Mutating a minibinder against a Geodermatophilus PIN domain nuclease

The target is the PIN domain nuclease of a Geodermatophilus toxin-antitoxin system, possibly one domain of the full protein: MIVLDASALLALINTEPGWDVVAREAASNDATISSVNYAEVLQKAARLGVPAEDVDGELDALGITVSHFGRLDARLAASFYRHRSGLSLADRVCLALARSLSSPAFTTDRIWRDWADDLAVEVRVIR

The starting design is a minibinder of 91 residues: MIEEARALLEGLKTEEDMLKVSRLLVKAFKSLGPDEPELLDEVIDIAIEFYIKVPDDPDDPKRGIIKQAILYMMIDRAPDNPAYRELLASR

Co-folded model of the target and the binder:
Amino acid sequence: MIVLDASALLALINTEPGWDVVAREAASNDATISSVNYAEVLQKAARLGVPAEDVDGELDALGITVSHFGRLDARLAASFYRHRSGLSLADRVCLALARSLSSPAFTTDRIWRDWADDLAVEVRVIR
Amino acid sequence: MIEEARALLEGLKTEEDMLKVSRLLVKAFKSLGPDEPELLDEVIDIAIEFYIKVPDDPDDPKRGIIKQAILYMMIDRAPDNPAYRELLASR
Repeated sequence: MIVLDASALLALINTEPGWDVVAREAASNDATISSVNYAEVLQKAARLGVPAEDVDGELDALGITVSHFGRLDARLAASFYRHRSGLSLADRVCLALARSLSSPAFTTDRIWRDWADDLAVEVRVIR
Repeated sequence: MIEEARALLEGLKTEEDMLKVSRLLVKAFKSLGPDEPELLDEVIDIAIEFYIKVPDDPDDPKRGIIKQAILYMMIDRAPDNPAYRELLASR
């Protein structure tokens, strides 16, 4: 299993640097994104005039699932708060999902590596 | 799923048809175990036909991404198949 943040999924669907790393890992593993990070992807797609249905079609064609964000997920994400970490709530949601699935989190944000050991999450920076 | 994917490939006309074939192929690759080599061979044959039949479109990168993902799945499951060595060489 691999867990994508919004930046990793956007890199994949927009062929940004690192997209091929994500494509290869998603071929060899089940791939998922939290519904919170999925909302971030849809928000950016809407700014570019891309309808949510097109994003969903690509996720389905690639076999990428959207994972539910519930109360237990929220408690874990809150426990990942660190003063001045540079990790947004959405970042901590992704990291919490990855921790709960014992699976690597994929991102473009190098700051996540600074916290990987403390949060006990394997972090893969795709570029 | 194999018969449905073959039927869609024979009548492949729309982007929706392409996406549905891709979804069926991905599901097959993720669900087939090592004890089903004949079914895996059929899935790979369909995947090769999909890769060839779906044209690249520089104005629609989604096709390239999907085709590349399917190629990676074929290589992961059957790395020694000579058919996609030819496809890799043409890239």

The site on the target is mostly helical. It includes hydrophobic Leu12, Ile13 and Trp19, a stretch from Ala23 to Asn29 rich in small side chains, and another from Glu58 to Leu62. The binder faces it with helices 2 and 4.

All structures and outcomes here are computed rather than measured, with each mutation's effect deduced from how a model rates the predicted interface. Mutations are always in the binder, and each candidate is made from and compared with the current lead, initially the starting design.

Val26, in binder helix 2, rests against target Leu62. What does Val26Thr do?

Prediction: The mutation is predicted to be neutral and is not kept. Threonine, similar in shape to valine but carrying a hydroxyl, gives up the Leu62 contact and hydrogen bonds to the backbone of target Ala61. The gain and loss may roughly cancel.

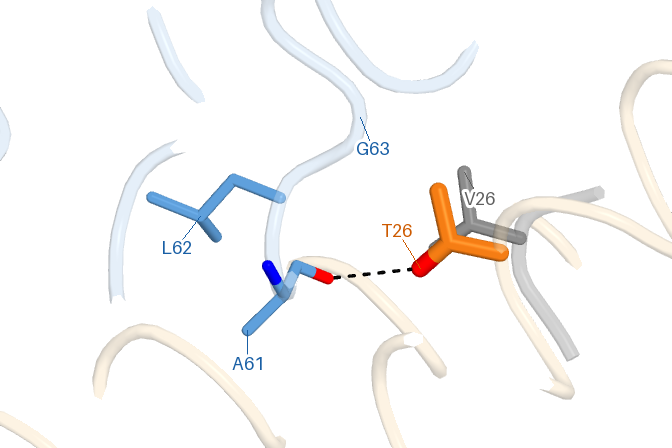
Val26Thr beside target Ala61, Leu62 and Gly63, with the old side chain gray, the new one orange and target residues blue. The close-ups each come from a single predicted structure, whose polar contacts are dashed; the text follows the consensus of the predictions, so the two can differ.

In helix 4, Ile65 nestles among target Leu12, Ile13, Thr15, Trp19 and Leu62, while Ile66 touches target Ala61. How does Ile65Ala/Ile66Phe fare?

Prediction: The pair is predicted to be strongly deleterious, and the binder can no longer be placed reliably. Alanine may leave a hydrophobic patch uncovered, or phenylalanine may crowd Ala61; this candidate cannot separate the two.

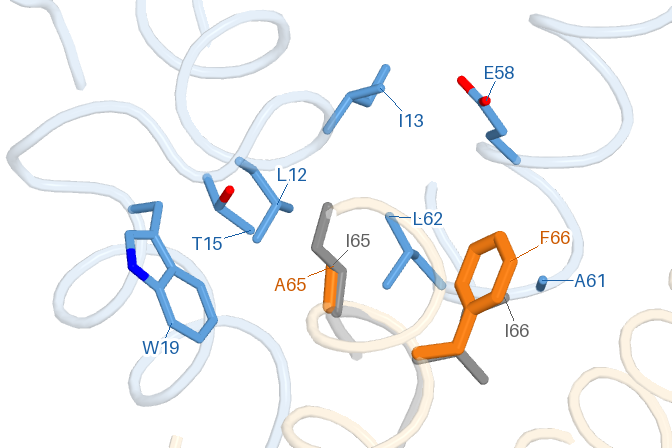
Ile65Ala/Ile66Phe with target residues including Leu12, Trp19, Ala61 and Leu62.

Ile46, in helix 3, makes no consistent contact with the target. What follows from Ile46Val?

Prediction: This is predicted to be harmless, with no gain, so the current lead stands. Valine also stays clear of the target, and the fold probably tolerates a slightly shorter side chain here.

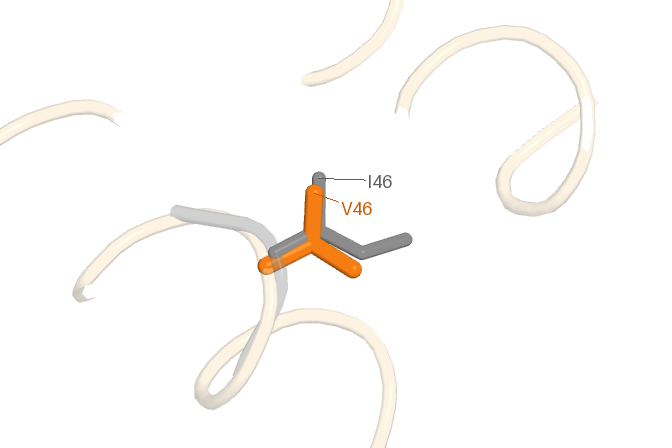
Ile46Val, with no target residue near enough to draw.

Tyr72, in helix 4, lies against target Ala23 and Arg24. What is the effect of Tyr72Ile?

Prediction: It is predicted to be very harmful, leaving no dependable model of the complex. A short, branched side chain probably cannot cover the surface that the flat aromatic ring reaches.

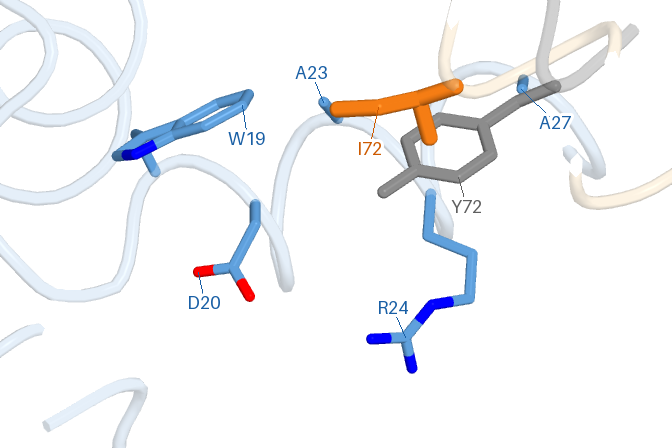
Tyr72Ile near target Trp19, Ala23, Arg24 and Ala27.

Along helix 4, Ile66 meets target Ala61 and Asp76 meets target Ser28. What happens with Ile66Glu/Asp76Glu?

Prediction: The combination is predicted to be highly deleterious, and the binder's position becomes uncertain. Burying a charge beside Ala61 could be costly, although the longer acid at position 76 could also be responsible.

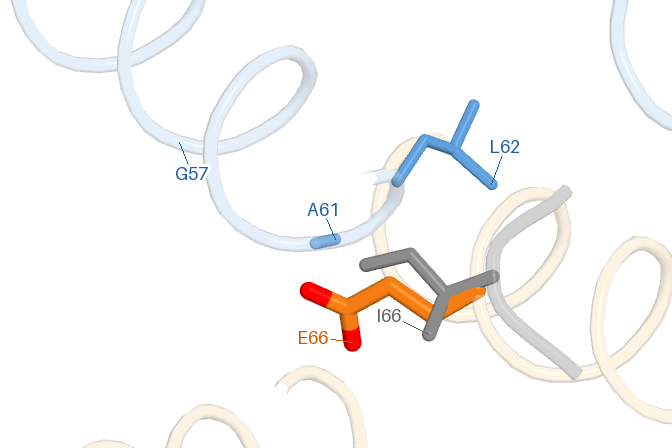
Ile66Glu beside target Gly57, Ala61 and Leu62.

Ser22, in helix 2, sits against target Ala61 and hydrogen bonds to its backbone. How does Ser22Ile compare?

Prediction: Isoleucine is predicted to be very harmful, and no clear binding arrangement emerges. It lacks the hydroxyl and adds bulk where the two proteins seem to approach closely.

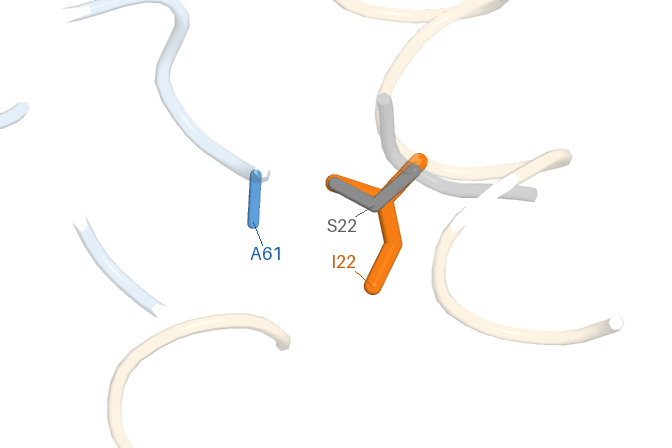
Ser22Ile next to target Ala61.

Binder Pro61, early in helix 4, only grazes target Thr15. What does Pro61Leu do?

Prediction: The mutation is predicted to be strongly deleterious, with no reliable placement on the target. So faint a contact does not explain the result. Proline's rigid backbone may help shape the beginning of the helix.

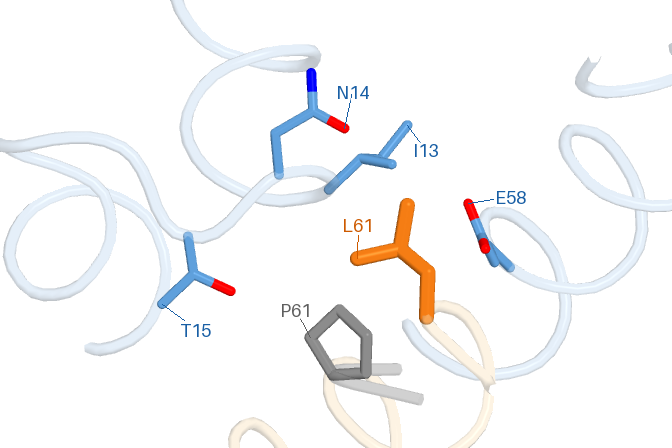
Pro61Leu near target Ile13, Asn14, Thr15 and Glu58.

Ser22 hydrogen bonds to target Ala61, and Ile65 covers the target patch around Leu12 and Trp19. What comes of Ser22Ala/Ile65Leu?

Prediction: Together they are predicted to be neutral, and neither is carried forward. Ala22 just brushes Ala61, while Leu65 retains target Leu12, Ile13, Trp19 and Leu62 but not Thr15. Elsewhere, binder Arg23 reaches target Ala61, binder Lys62 forms a salt bridge with target Glu58, and binder Val26 leaves target Leu62. These shifts may balance, and the serine's hydrogen bond appears dispensable.

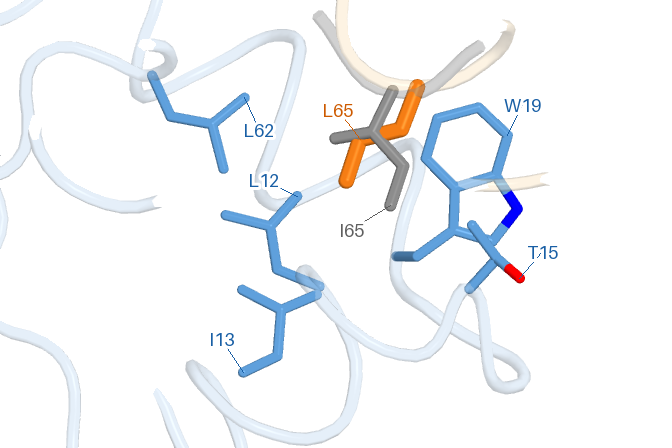
Ile65Leu among target Leu12, Ile13, Thr15, Trp19 and Leu62.

Ile75 belongs to helix 4 but has no lasting contact with the target. What is expected of Ile75Glu?

Prediction: It is predicted to be beneficial, and this candidate becomes the current lead. Glu75 does not engage the target either, so contacts offer no explanation. Perhaps a charged, helix-friendly residue suits this position's surroundings better than a hydrophobic one.

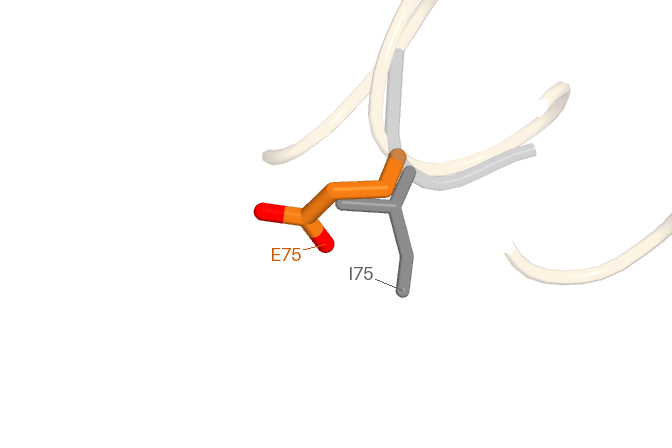
Ile75Glu, with no target residue close enough to show.

Val26 in helix 2 touches target Leu62, and Met73 in helix 4 touches target Ala27. How does Val26Thr/Met73Tyr fare?

Prediction: This candidate is predicted to be very harmful, and the complex is poorly defined. Since Val26Thr alone is neutral in the starting design, suspicion falls on tyrosine, whose rigid ring may not fit where flexible methionine does. Met73Tyr is not tested alone, however.

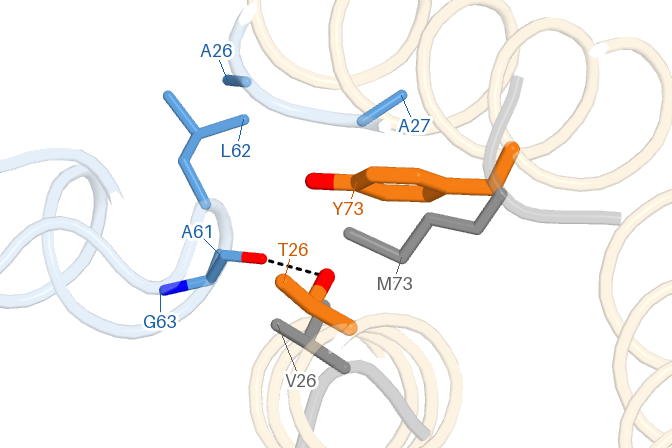
Val26Thr/Met73Tyr with target Ala26, Ala27, Ala61 and Leu62.

Ile65 reaches from helix 4 to target Leu12, Ile13, Thr15, Trp19 and Leu62. What does Ile65Ala do by itself?

Prediction: The mutation is predicted to be deleterious. Ala65 retains only Leu12, while binder Pro61 settles against target Asn14 and Thr15. Those new contacts apparently cannot replace a large aliphatic side chain filling the hydrophobic patch.

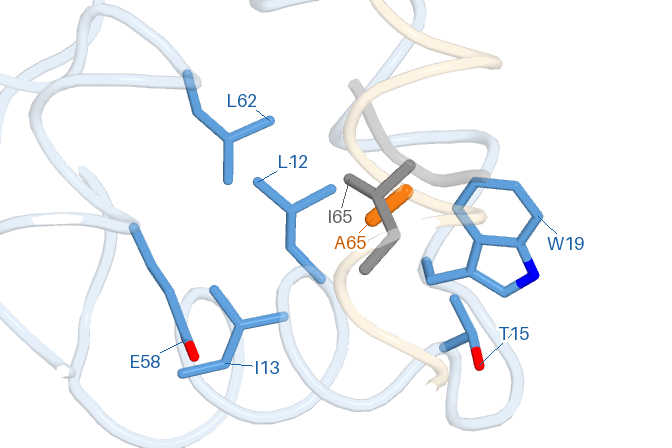
Ile65Ala among target Leu12, Ile13, Thr15, Trp19 and Leu62.

Ser22 in helix 2 is hydrogen bonded to the backbone of target Ala61. What is the result of Ser22Phe?

Prediction: Phenylalanine is predicted to be severely deleterious, and the binder finds no convincing position. As with isoleucine, the likely difficulty is too much side chain for the space beside Ala61.

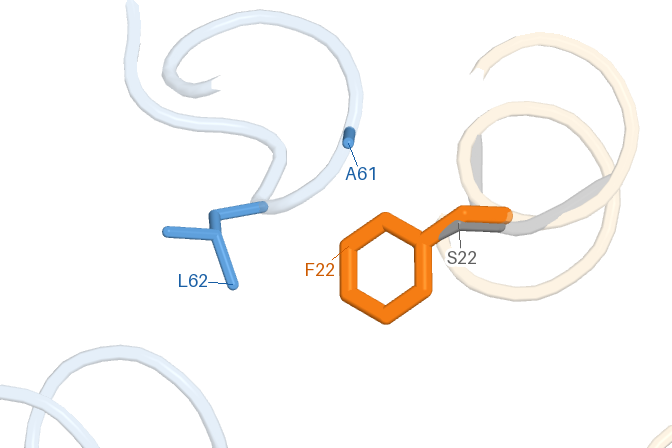
Ser22Phe laid onto the earlier design's pose, beside target Ala61 and Leu62.

In helix 4, Asp76 leans on target Ser28, while Arg77 has no stable partner on the target. What happens with Asp76Ala/Arg77Leu?

Prediction: The pair is predicted to be very harmful. Ala76 hardly reaches Ser28, and binder Val26 loses target Leu62, which suggests a shift extending to helix 2. Either the shortened side chain at 76 or the swap of charge for a hydrophobic group at 77 could contribute.

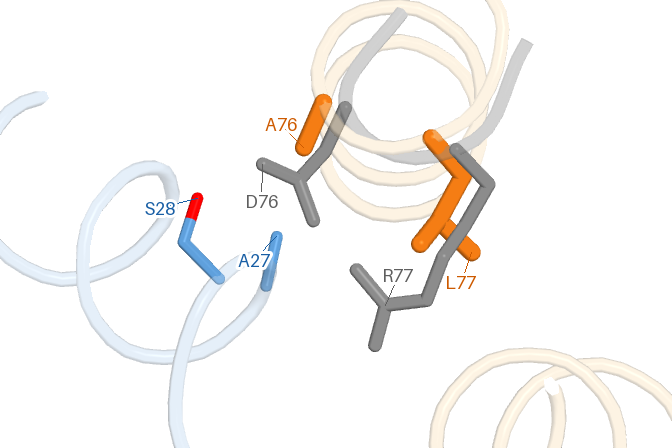
Asp76Ala/Arg77Leu near target Ala27 and Ser28.

Ser22Met puts a long, flexible side chain in place of the helix 2 serine that contacts target Ala61. How does it fare?

Prediction: It is predicted to be strongly deleterious, with no trustworthy arrangement of the two proteins. Branched, aromatic and flexible replacements all do poorly, whereas a candidate containing alanine is tolerated. Size therefore seems to be the constraint.

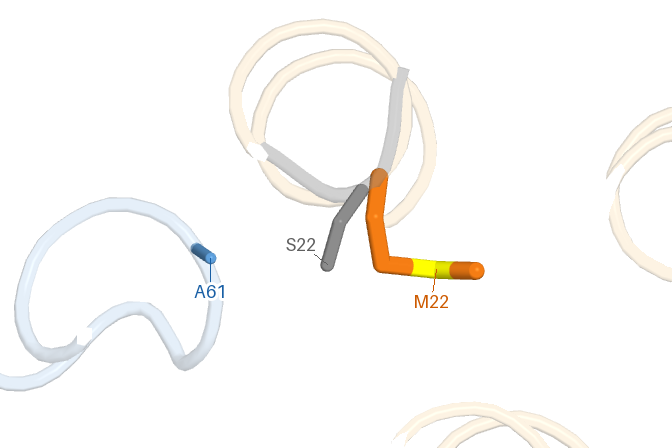
Ser22Met laid onto the earlier design's pose, next to target Ala61.

Ile65 occupies the target patch around Leu12 and Trp19, and its helix 4 neighbor Ile66 meets target Ala61. What does Ile65Phe/Ile66Met do?

Prediction: These mutations are predicted to be very harmful, leaving the binding geometry unresolved. Both new residues are hydrophobic, so shape and volume probably matter too, though the loss cannot be assigned to either one.

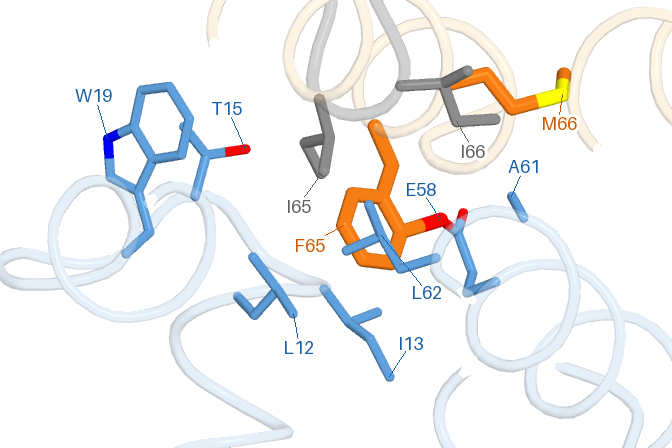
Ile65Phe/Ile66Met with target residues including Leu12, Trp19, Ala61 and Leu62.

In the current lead, Tyr72 of helix 4 spans target Ala23, Arg24 and Ala27. What follows from Tyr72Leu?

Prediction: Leucine is predicted to be highly deleterious, and the binder cannot be located with any certainty. Taken with Tyr72Ile, this suggests that hydrophobicity is not enough and that this surface favors tyrosine's reach and broad ring.

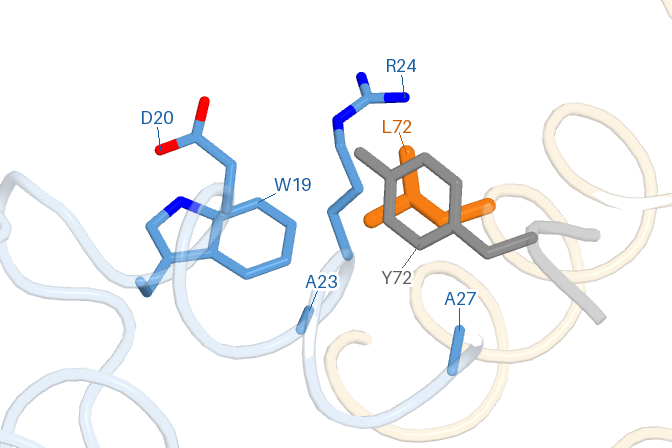
Tyr72Leu near target Trp19, Ala23, Arg24 and Ala27.

Lys30, in helix 2, hydrogen bonds to the backbone of target Ala26 and Asn29. What is the effect of Lys30Leu?

Prediction: The change is predicted to be very harmful, and no well-defined complex results. Lysine's amino group probably caps the carbonyls exposed where a target helix ends, which a leucine side chain cannot do.

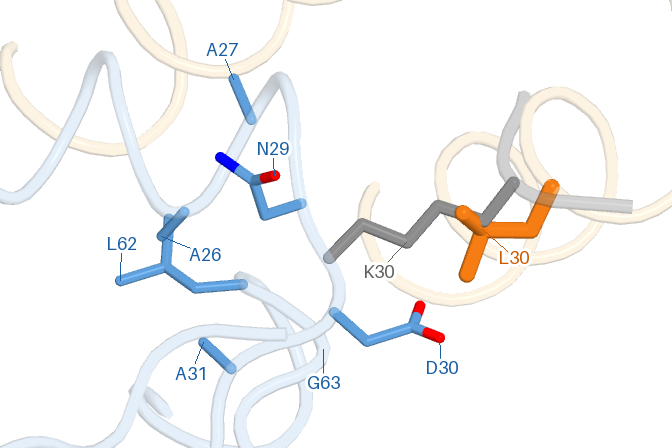
Lys30Leu laid onto the earlier design's pose, near target Ala26, Ala27, Asn29 and Asp30.

Ser22 in helix 2 hydrogen bonds to target Ala61, and Ala69 in helix 4 lightly touches target Ala27 and Leu62. What comes of Ser22Ala/Ala69Ser?

Prediction: The pair is predicted to be helpful, and both join Ile75Glu in the current lead. Ala22 sits against Ala61 without the hydrogen bond, and Ser69 keeps the same faint contacts. Alanine's small size and liking for helices may help, but the contacts do not account for the gain, and neither mutation is isolated.

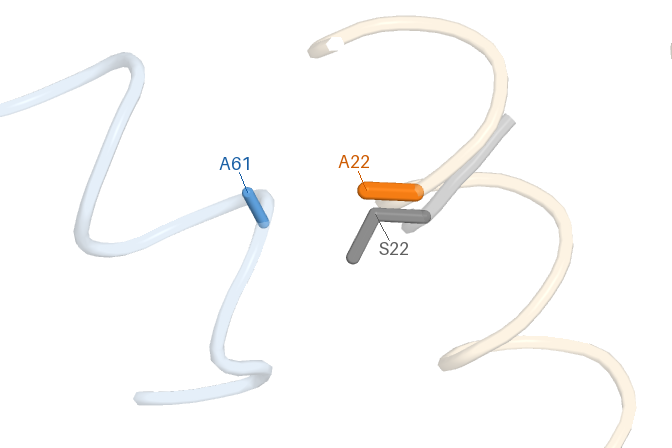
Ser22Ala next to target Ala61.

Val26 in helix 2 rests on target Leu62. What does Val26Thr do in the current lead, which carries Ala22, Ser69 and Glu75?

Prediction: Here it is predicted to be beneficial, and it is kept. Thr26 trades the Leu62 contact for a hydrogen bond to the backbone of target Ala61, the same exchange that is neutral in the starting design. With Ser22 gone, that backbone may have more need of a partner, although the other intervening mutations could also matter.

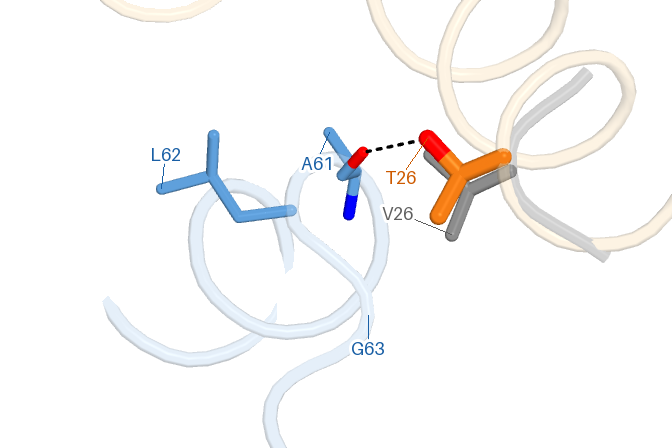
Val26Thr beside target Ala61, Leu62 and Gly63.

The best design overall is Ser22Ala/Val26Thr/Ala69Ser/Ile75Glu. This combination is predicted to be strongly beneficial relative to the start, and its interface is modelled with confidence.

Its sequence is: MIEEARALLEGLKTEEDMLKVARLLTKAFKSLGPDEPELLDEVIDIAIEFYIKVPDDPDDPKRGIIKQSILYMMEDRAPDNPAYRELLASR

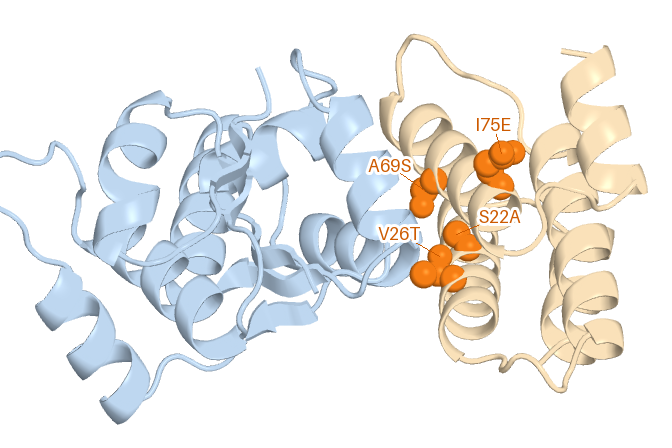
The whole final complex, with the target pale blue, the binder pale orange and side chains that differ from the start as orange spheres.

Against this target, the predictions favor a binder whose helix 4 supplies closely fitted hydrophobic contacts. Position 65 needs a large aliphatic side chain for the target patch of Leu12, Ile13, Trp19 and Leu62: isoleucine serves, leucine is tolerated in one pairing, and alanine falls short. Position 72 favors tyrosine over isoleucine or leucine against target Ala23 and Arg24. Binder Ile66, Met73 and Asp76 meet target Ala61, Ala27 and Ser28, respectively, and seem best retained, though the evidence comes only from paired mutations. Binder Arg23 and Gln68 touch target Asp60 and Trp19, respectively, but their preferences are untested.

On helix 2, the predictions favor a close approach and hydrogen bonds to the target backbone. That means alanine or serine at 22, lysine at 30 for target Ala26 and Asn29, and threonine at 26 for target Ala61 once Ala22, Ser69 and Glu75 are present. Away from the main contacts, they favor proline at 61 and glutamate at 75. The clearest things to avoid are bulk at 22, loss of the hydrogen bond donor at 30, a small residue at 65 and an aliphatic substitute for the ring at 72.